# Side-chain replacements in an antibody Fv designed against archease

The starting design was an antibody Fv modelled against archease from Candidatus Verstraetearchaeota. It lay across several β-strands rich in charged residues. All structures and outcomes described here were computed, and none came from a binding measurement.

Target sequence: MVYSYLDHPSDVYVHVVADSLEGIFEEAAKATFDVMIDVASVEDKEVIDIELDGIDLEQLLYKWIDHLLFLFDAKSFVISKAKVEKIEKINDKYVIKSKVFGEEYNPKKHGHKTGVKAMTYSLMKIVKNEKWEAFFVLDI

Starting design: VH: EVQLVQSGAEVKKPGASVKVSCKASGYTFTMRYIYWVRQAPGQGLEWIGEIYPSRGNANFNEKFKSRATLTVDTSTSTAYLELSSLRSEDTAVYYCARQGVKDYWGQGTLVTVSS VL: DIQMTQSPSSLSASVGDRVTITCKASQNIRDWLAWFQQKPGKAPKGLIYSATSLQSGVPSRFSGSGSGTDFTLTISSLQPEDFATYYCQQGSGDTYTFGQGTKVEIK

Numbering is sequential along each chain. The prefixes H: and L: mark the binder's heavy and light chains, and unprefixed residues belong to the target.

The heavy chain followed an acidic strand. H:Met31 formed a backbone-to-backbone hydrogen bond with Asp49, H:Tyr33 and H:Tyr52 lay against the same stretch, and H:Arg55 formed salt bridges with Glu51 and Asp53. The light chain faced a lysine-rich surface, where L:Asp31 paired with Lys83, L:Asp94 paired with Lys86, and L:Trp32 covered Lys83, Glu85 and Lys99.

## 1. Candidate L:p.Tyr49Phe

Introducing L:p.Tyr49Phe gave a decline in predicted binding. This framework position rested against target Phe101 with either ring, but L:Arg30, in CDR-L1, lost its hydrogen bond to the Glu85 backbone. The tyrosine hydroxyl had no evident target partner, so any contribution from it may have been indirect. The starting design was retained.

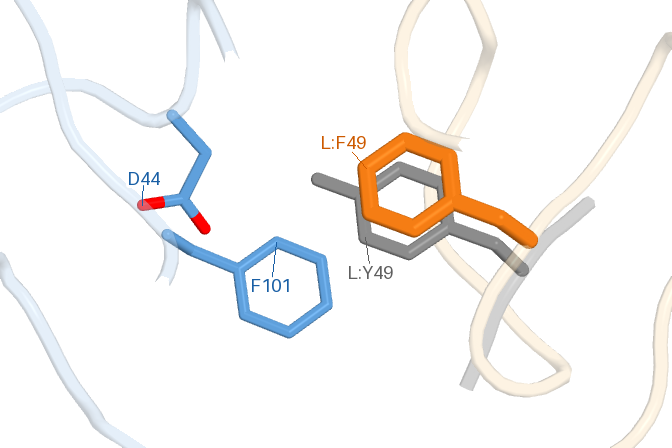
L:p.Tyr49Phe is shown with the old side chain in gray, the new one in orange, and target Asp44 and Phe101 in blue. Each close-up shows one of several predicted models, with close polar atoms joined by dashes; the description keeps to bonds found in a majority of the models.

## 2. Candidate H:p.Met31Phe

Here H:p.Met31Phe was examined, and predicted binding was enhanced. Like the methionine, the phenylalanine in CDR-H1 contacted target Ile48 and Lys75 and made the backbone hydrogen bond with Asp49. Since the partners were unchanged, the gain may have come from a larger, stiffer side chain fitting better against the isoleucine and the aliphatic part of the lysine. The replacement was carried forward.

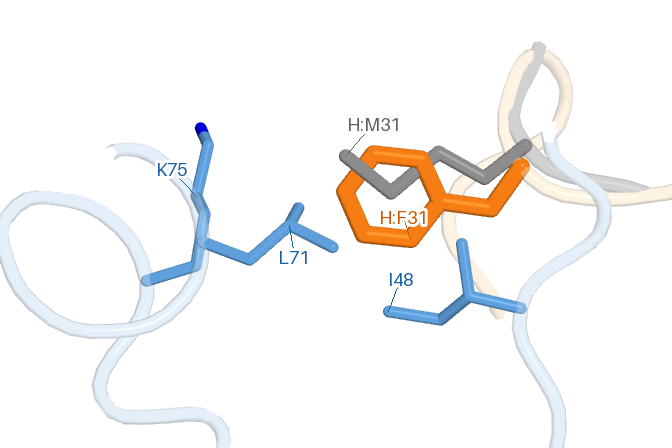
H:p.Met31Phe is shown beside target Ile48, Leu71 and Lys75.

## 3. Candidate H:p.Tyr33Gly + L:p.Asp94Ile

Versus the best design so far, H:p.Tyr33Gly + L:p.Asp94Ile was predicted to be a much weaker binder. H:Tyr33 had lain against Asp49 and Lys97, hydrogen-bonding to Glu51 and, through its backbone, to Asp49. L:Asp94 had formed salt bridges with Lys86 and Lys97, although it sat near the like charge of Glu88.

The candidate could not be placed reliably on the target and was discarded. Loss of the ring, the charge or both could have been responsible.

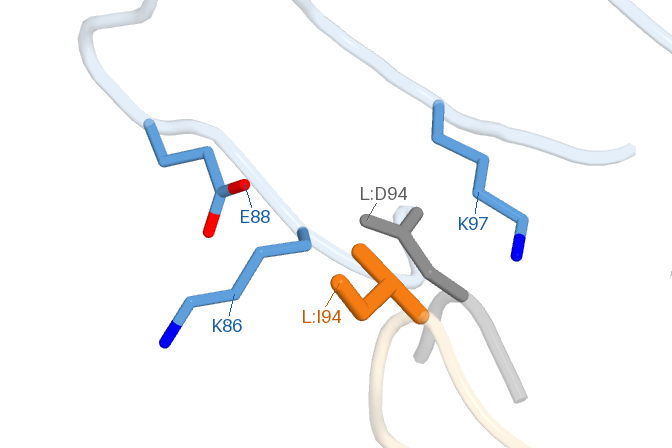
L:p.Asp94Ile is shown with target Lys86, Glu88 and Lys97.

## 4. Candidate H:p.Arg32Lys + L:p.Tyr96Asp

When H:p.Arg32Lys + L:p.Tyr96Asp was modelled, the complex was stabilized. H:Lys32 kept the arginine's packing on Val47 and its hydrogen bond to that backbone. It gave up a salt bridge with Asp49 but avoided a close approach to the positive Lys99. In CDR-L3, L:Tyr96 had only grazed the target, and the aspartate found no lasting partner. Elsewhere, H:Tyr35 lost a hydrogen bond to Lys99, and H:Val101 lost contact with Asp44.

Reduced repulsion may have outweighed these losses, but the contacts did not clearly explain the gain, and neither replacement was tested alone. Both were carried forward.

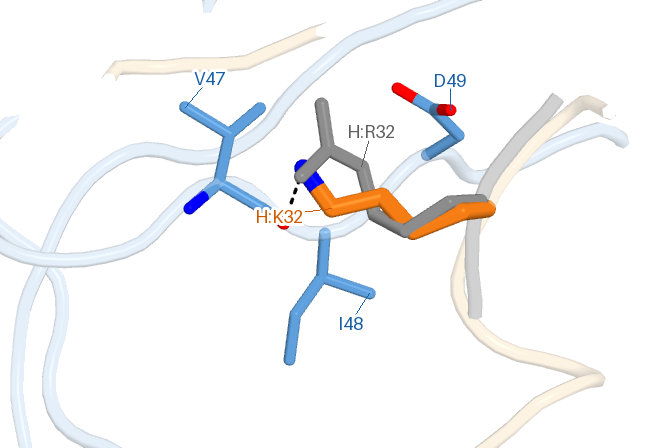
H:p.Arg32Lys is shown alongside target Val47, Ile48 and Asp49.

## 5. Candidate H:p.Arg55Phe + H:p.Asn57Gly

Introducing H:p.Arg55Phe + H:p.Asn57Gly lowered predicted binding. H:Phe55 still touched Glu51 but could not reproduce the arginine's salt bridges with Glu51 and Asp53. H:Gly57 lacked the asparagine's hydrogen bond to Glu51, and H:Tyr52 lost its bond to the Glu51 backbone. This acidic patch appeared to favor polar partners in CDR-H2, and neither replacement was kept.

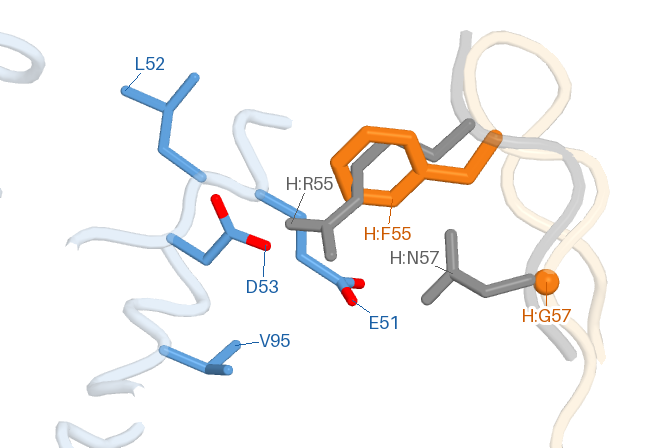
H:p.Arg55Phe + H:p.Asn57Gly is shown with target Glu51, Leu52, Asp53 and Val95.

## 6. Candidate H:p.Tyr33Gly + L:p.Trp32Arg

This candidate carried H:p.Tyr33Gly + L:p.Trp32Arg, and computed binding was greatly diminished. It removed the tyrosine that engaged Asp49, Glu51 and Lys97, along with the CDR-L1 tryptophan that covered Lys83, Glu85 and Lys99. No dependable arrangement of the complex emerged. Lost aromatic packing was a plausible cause, perhaps compounded by an arginine placed near target lysines. The candidate was set aside.

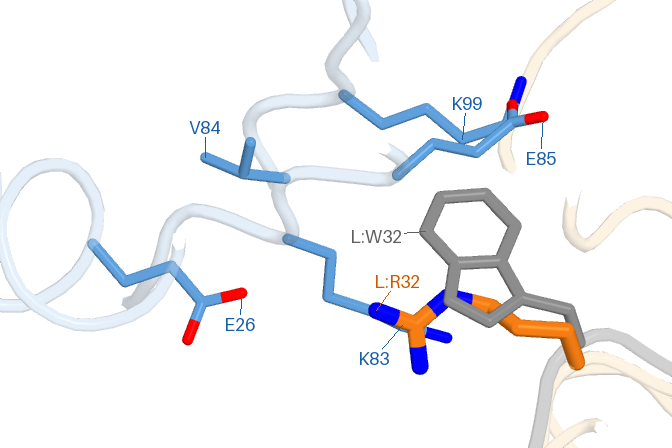
L:p.Trp32Arg is superimposed on the earlier design's pose, with target Glu26, Lys83, Val84, Glu85 and Lys99.

## 7. Candidate H:p.Lys32Tyr + L:p.Asp94Tyr

Relative to the best design so far, H:p.Lys32Tyr + L:p.Asp94Tyr was expected to bind about equally well. H:Tyr32 preserved the Val47 contacts and added a hydrogen bond to Glu46. L:Tyr94 exchanged the Lys86 salt bridge, and the unfavorable charge near Glu88, for packing on Lys86, Glu88, Ile90 and Lys97 and a hydrogen bond to the Val95 backbone. The L:Gly93 backbone gained a bond to Lys97, while H:Val101 lost contact with Lys45.

Gains and losses may have cancelled, suggesting that a broader footprint need not be a better one. The replacements were not adopted.

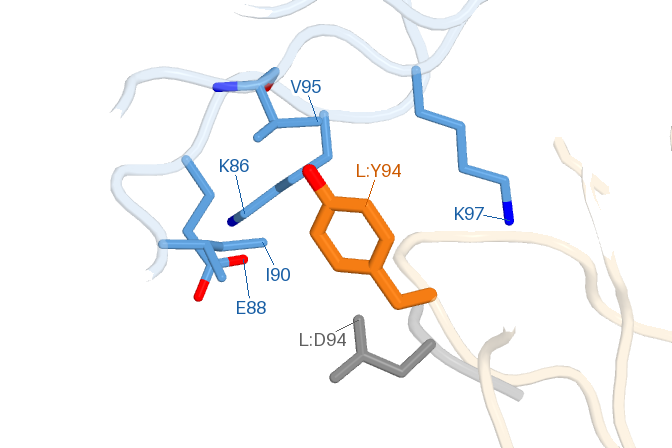
L:p.Asp94Tyr is shown among target Lys86, Glu88, Ile90, Val95 and Lys97.

## 8. Candidate L:p.Asp31Tyr

When L:p.Asp31Tyr was modelled, the complex was strongly destabilized. The aspartate had formed a salt bridge with Lys83, and the tyrosine variant had no well-defined binding position. This single replacement tied the effect to one site, probably through the lost charge pair, although the bulk of the ring may also have mattered. L:Asp31 was retained.

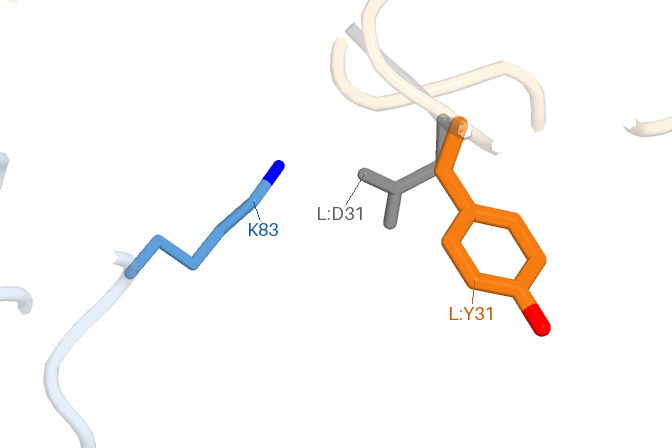
L:p.Asp31Tyr is overlaid on the earlier design's pose beside target Lys83.

## 9. Candidate L:p.Gly91Leu + L:p.Asp96Tyr

Introducing L:p.Gly91Leu + L:p.Asp96Tyr gave an improvement in predicted binding. Whereas L:Asp96 had made no persistent contact, the restored tyrosine lay against Glu85 and hydrogen-bonded to Glu85 and Lys97. L:Trp32 also gained contact with Val84. L:Leu91, like the glycine, only brushed Glu85.

Because L:Tyr96 had scarcely reached the target when L:Gly91 was present, the leucine may have helped to position the ring or shape CDR-L3, though its effect was not isolated. Both replacements were carried forward.

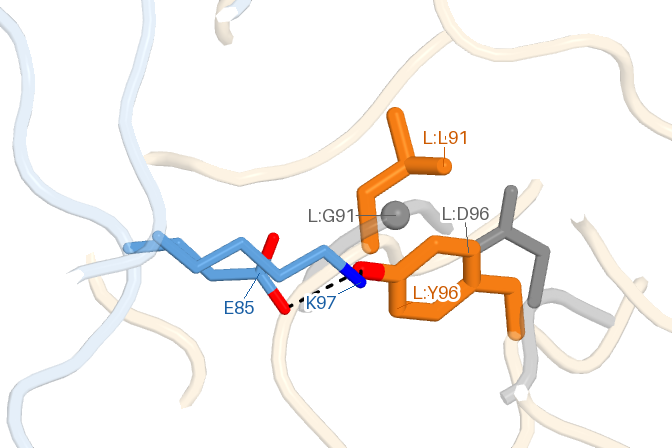
L:p.Gly91Leu + L:p.Asp96Tyr is shown with target Glu85 and Lys97.

## 10. Candidate H:p.Phe31Leu + L:p.Ser50Arg

Here H:p.Phe31Leu + L:p.Ser50Arg was examined, and predicted binding was sharply diminished. In the best design so far, H:Phe31 contacted Ile48, Leu71 and Lys75, and L:Ser50 in CDR-L2 hydrogen-bonded to Lys83. The candidate's placement was too uncertain to assign new contacts. Leucine may have covered the hydrophobic patch less fully, or arginine may have crowded and repelled Lys83. Neither was kept.

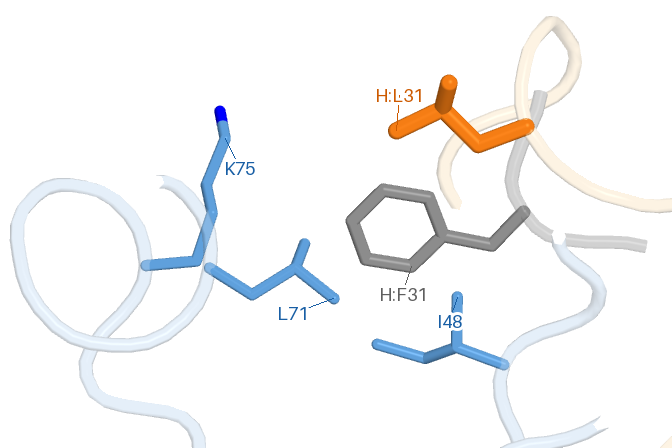
H:p.Phe31Leu is superimposed on the earlier design's pose, with target Ile48, Leu71 and Lys75.

## 11. Candidate H:p.Asn57Lys + L:p.Trp32Tyr

Against the best design so far, H:p.Asn57Lys + L:p.Trp32Tyr was predicted to be far weaker. H:Asn57 had hydrogen-bonded to Glu51, and L:Trp32 had spanned Lys83, Val84, Glu85 and Lys99. Although lysine offered a complementary charge and tyrosine remained aromatic, no reliable binding mode was found. The smaller ring or the longer lysine may have fitted poorly, and the pair was dropped.

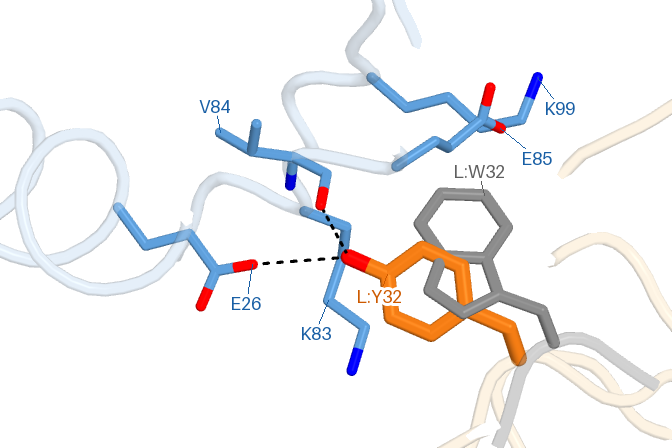
L:p.Trp32Tyr is shown with target Glu26, Lys83, Val84, Glu85 and Lys99.

## 12. Candidate H:p.Asn57Arg + L:p.Tyr96Leu

With H:p.Asn57Arg + L:p.Tyr96Leu, the modelled complex was greatly destabilized. H:Arg57 packed against Glu51 and replaced the asparagine's hydrogen bond with a salt bridge, while L:Leu96 lost the tyrosine's contacts with Glu85 and Lys97. The new charge pair apparently could not offset that loss, although the arginine may have carried its own cost. The best design so far was unchanged.

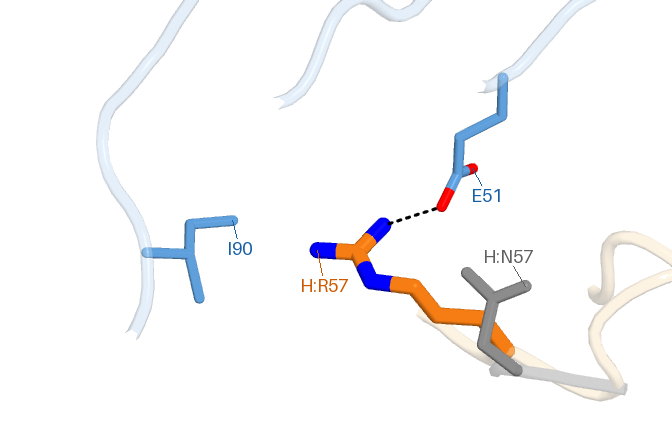
H:p.Asn57Arg is shown beside target Glu51 and Ile90.

## 13. Candidate H:p.Phe31Tyr

Introducing H:p.Phe31Tyr produced no appreciable shift in predicted binding. The tyrosine kept the Ile48 packing and the backbone bond with Asp49 but no longer rested on Leu71 or Lys75. An aromatic ring against Ile48 may therefore have mattered more than contact with those helical residues. Phenylalanine was retained.

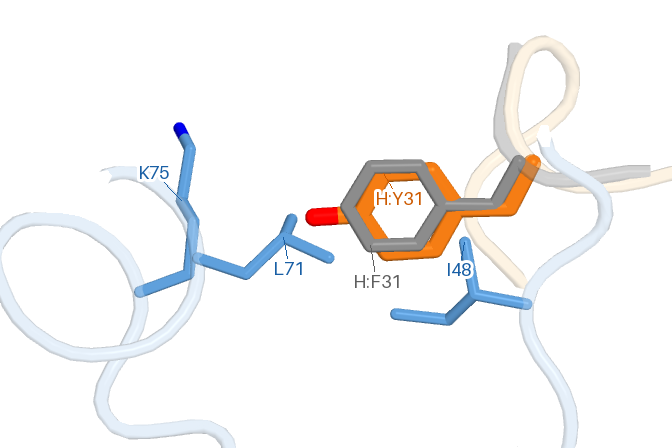
H:p.Phe31Tyr is shown with target Ile48, Leu71 and Lys75.

## 14. Candidate L:p.Trp32Asn + L:p.Gly93Trp

Here L:p.Trp32Asn + L:p.Gly93Trp was examined, and computed binding was severely diminished. The replacements removed the indole covering Lys83, Val84, Glu85 and Lys99, and added one where glycine had only skimmed Glu85 and Lys86. The candidate could not be positioned with confidence. Lost packing in CDR-L1 and crowding in CDR-L3 were both possible causes, and the candidate was discarded.

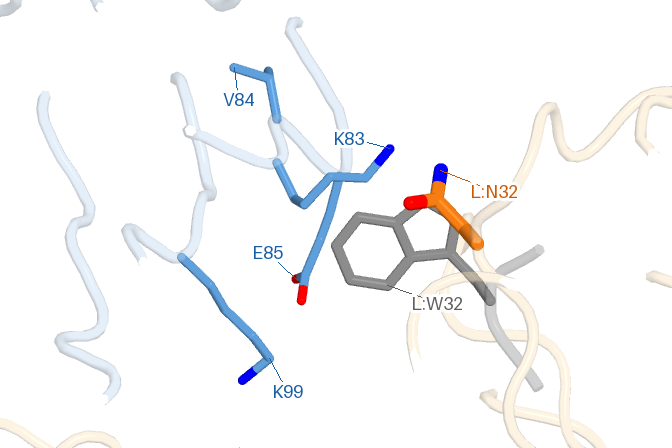
L:p.Trp32Asn is shown with target Lys83, Val84, Glu85 and Lys99.

## Final design and target preferences

Candidate 9 was the best design overall. It differed from the start by H:p.Met31Phe + H:p.Arg32Lys + L:p.Gly91Leu, with L:Tyr96 restored. It was predicted to bind far better than the starting design, and its interface was modelled with confidence.

Final design: VH: EVQLVQSGAEVKKPGASVKVSCKASGYTFTFKYIYWVRQAPGQGLEWIGEIYPSRGNANFNEKFKSRATLTVDTSTSTAYLELSSLRSEDTAVYYCARQGVKDYWGQGTLVTVSS VL: DIQMTQSPSSLSASVGDRVTITCKASQNIRDWLAWFQQKPGKAPKGLIYSATSLQSGVPSRFSGSGSGTDFTLTISSLQPEDFATYYCQQLSGDTYTFGQGTKVEIK

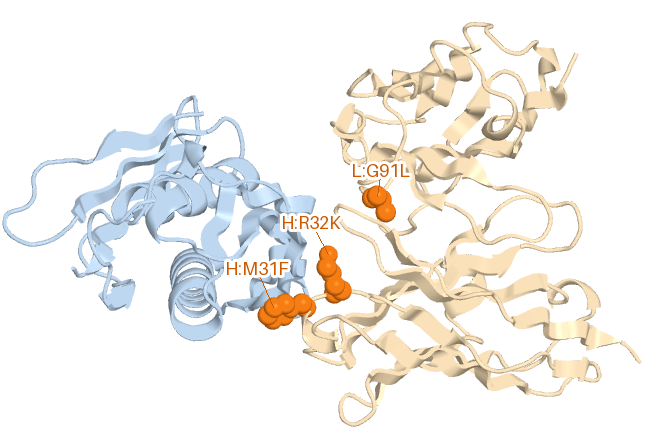
The final complex is shown with the target in pale blue, the binder in pale orange, and side chains that differ from the start as orange spheres.

On the heavy chain, the predictions favored an aromatic ring at H:31 against target Ile48, with lysine at H:32 beside Val47. They also favored keeping H:Tyr33, H:Arg55 and H:Asn57 as polar partners for the acidic strand from Asp49 to Asp53. H:Tyr52 and the salt bridge from H:Glu50 to Lys97 remained in the interface but were never tested by replacement.

On the light chain, they favored acidic L:Asp31 and small, polar L:Ser50 at Lys83, the broad ring of L:Trp32, and L:Tyr96 bonding to Glu85 and Lys97 in the company of L:Leu91.

Most of these preferences came from paired replacements and were correspondingly tentative. Within that limit, the predictions argued against shrinking the interface aromatics, removing the charge partner of Lys83, placing arginine near that lysine, or exchanging H:Asn57 for a long basic side chain on the grounds of charge alone.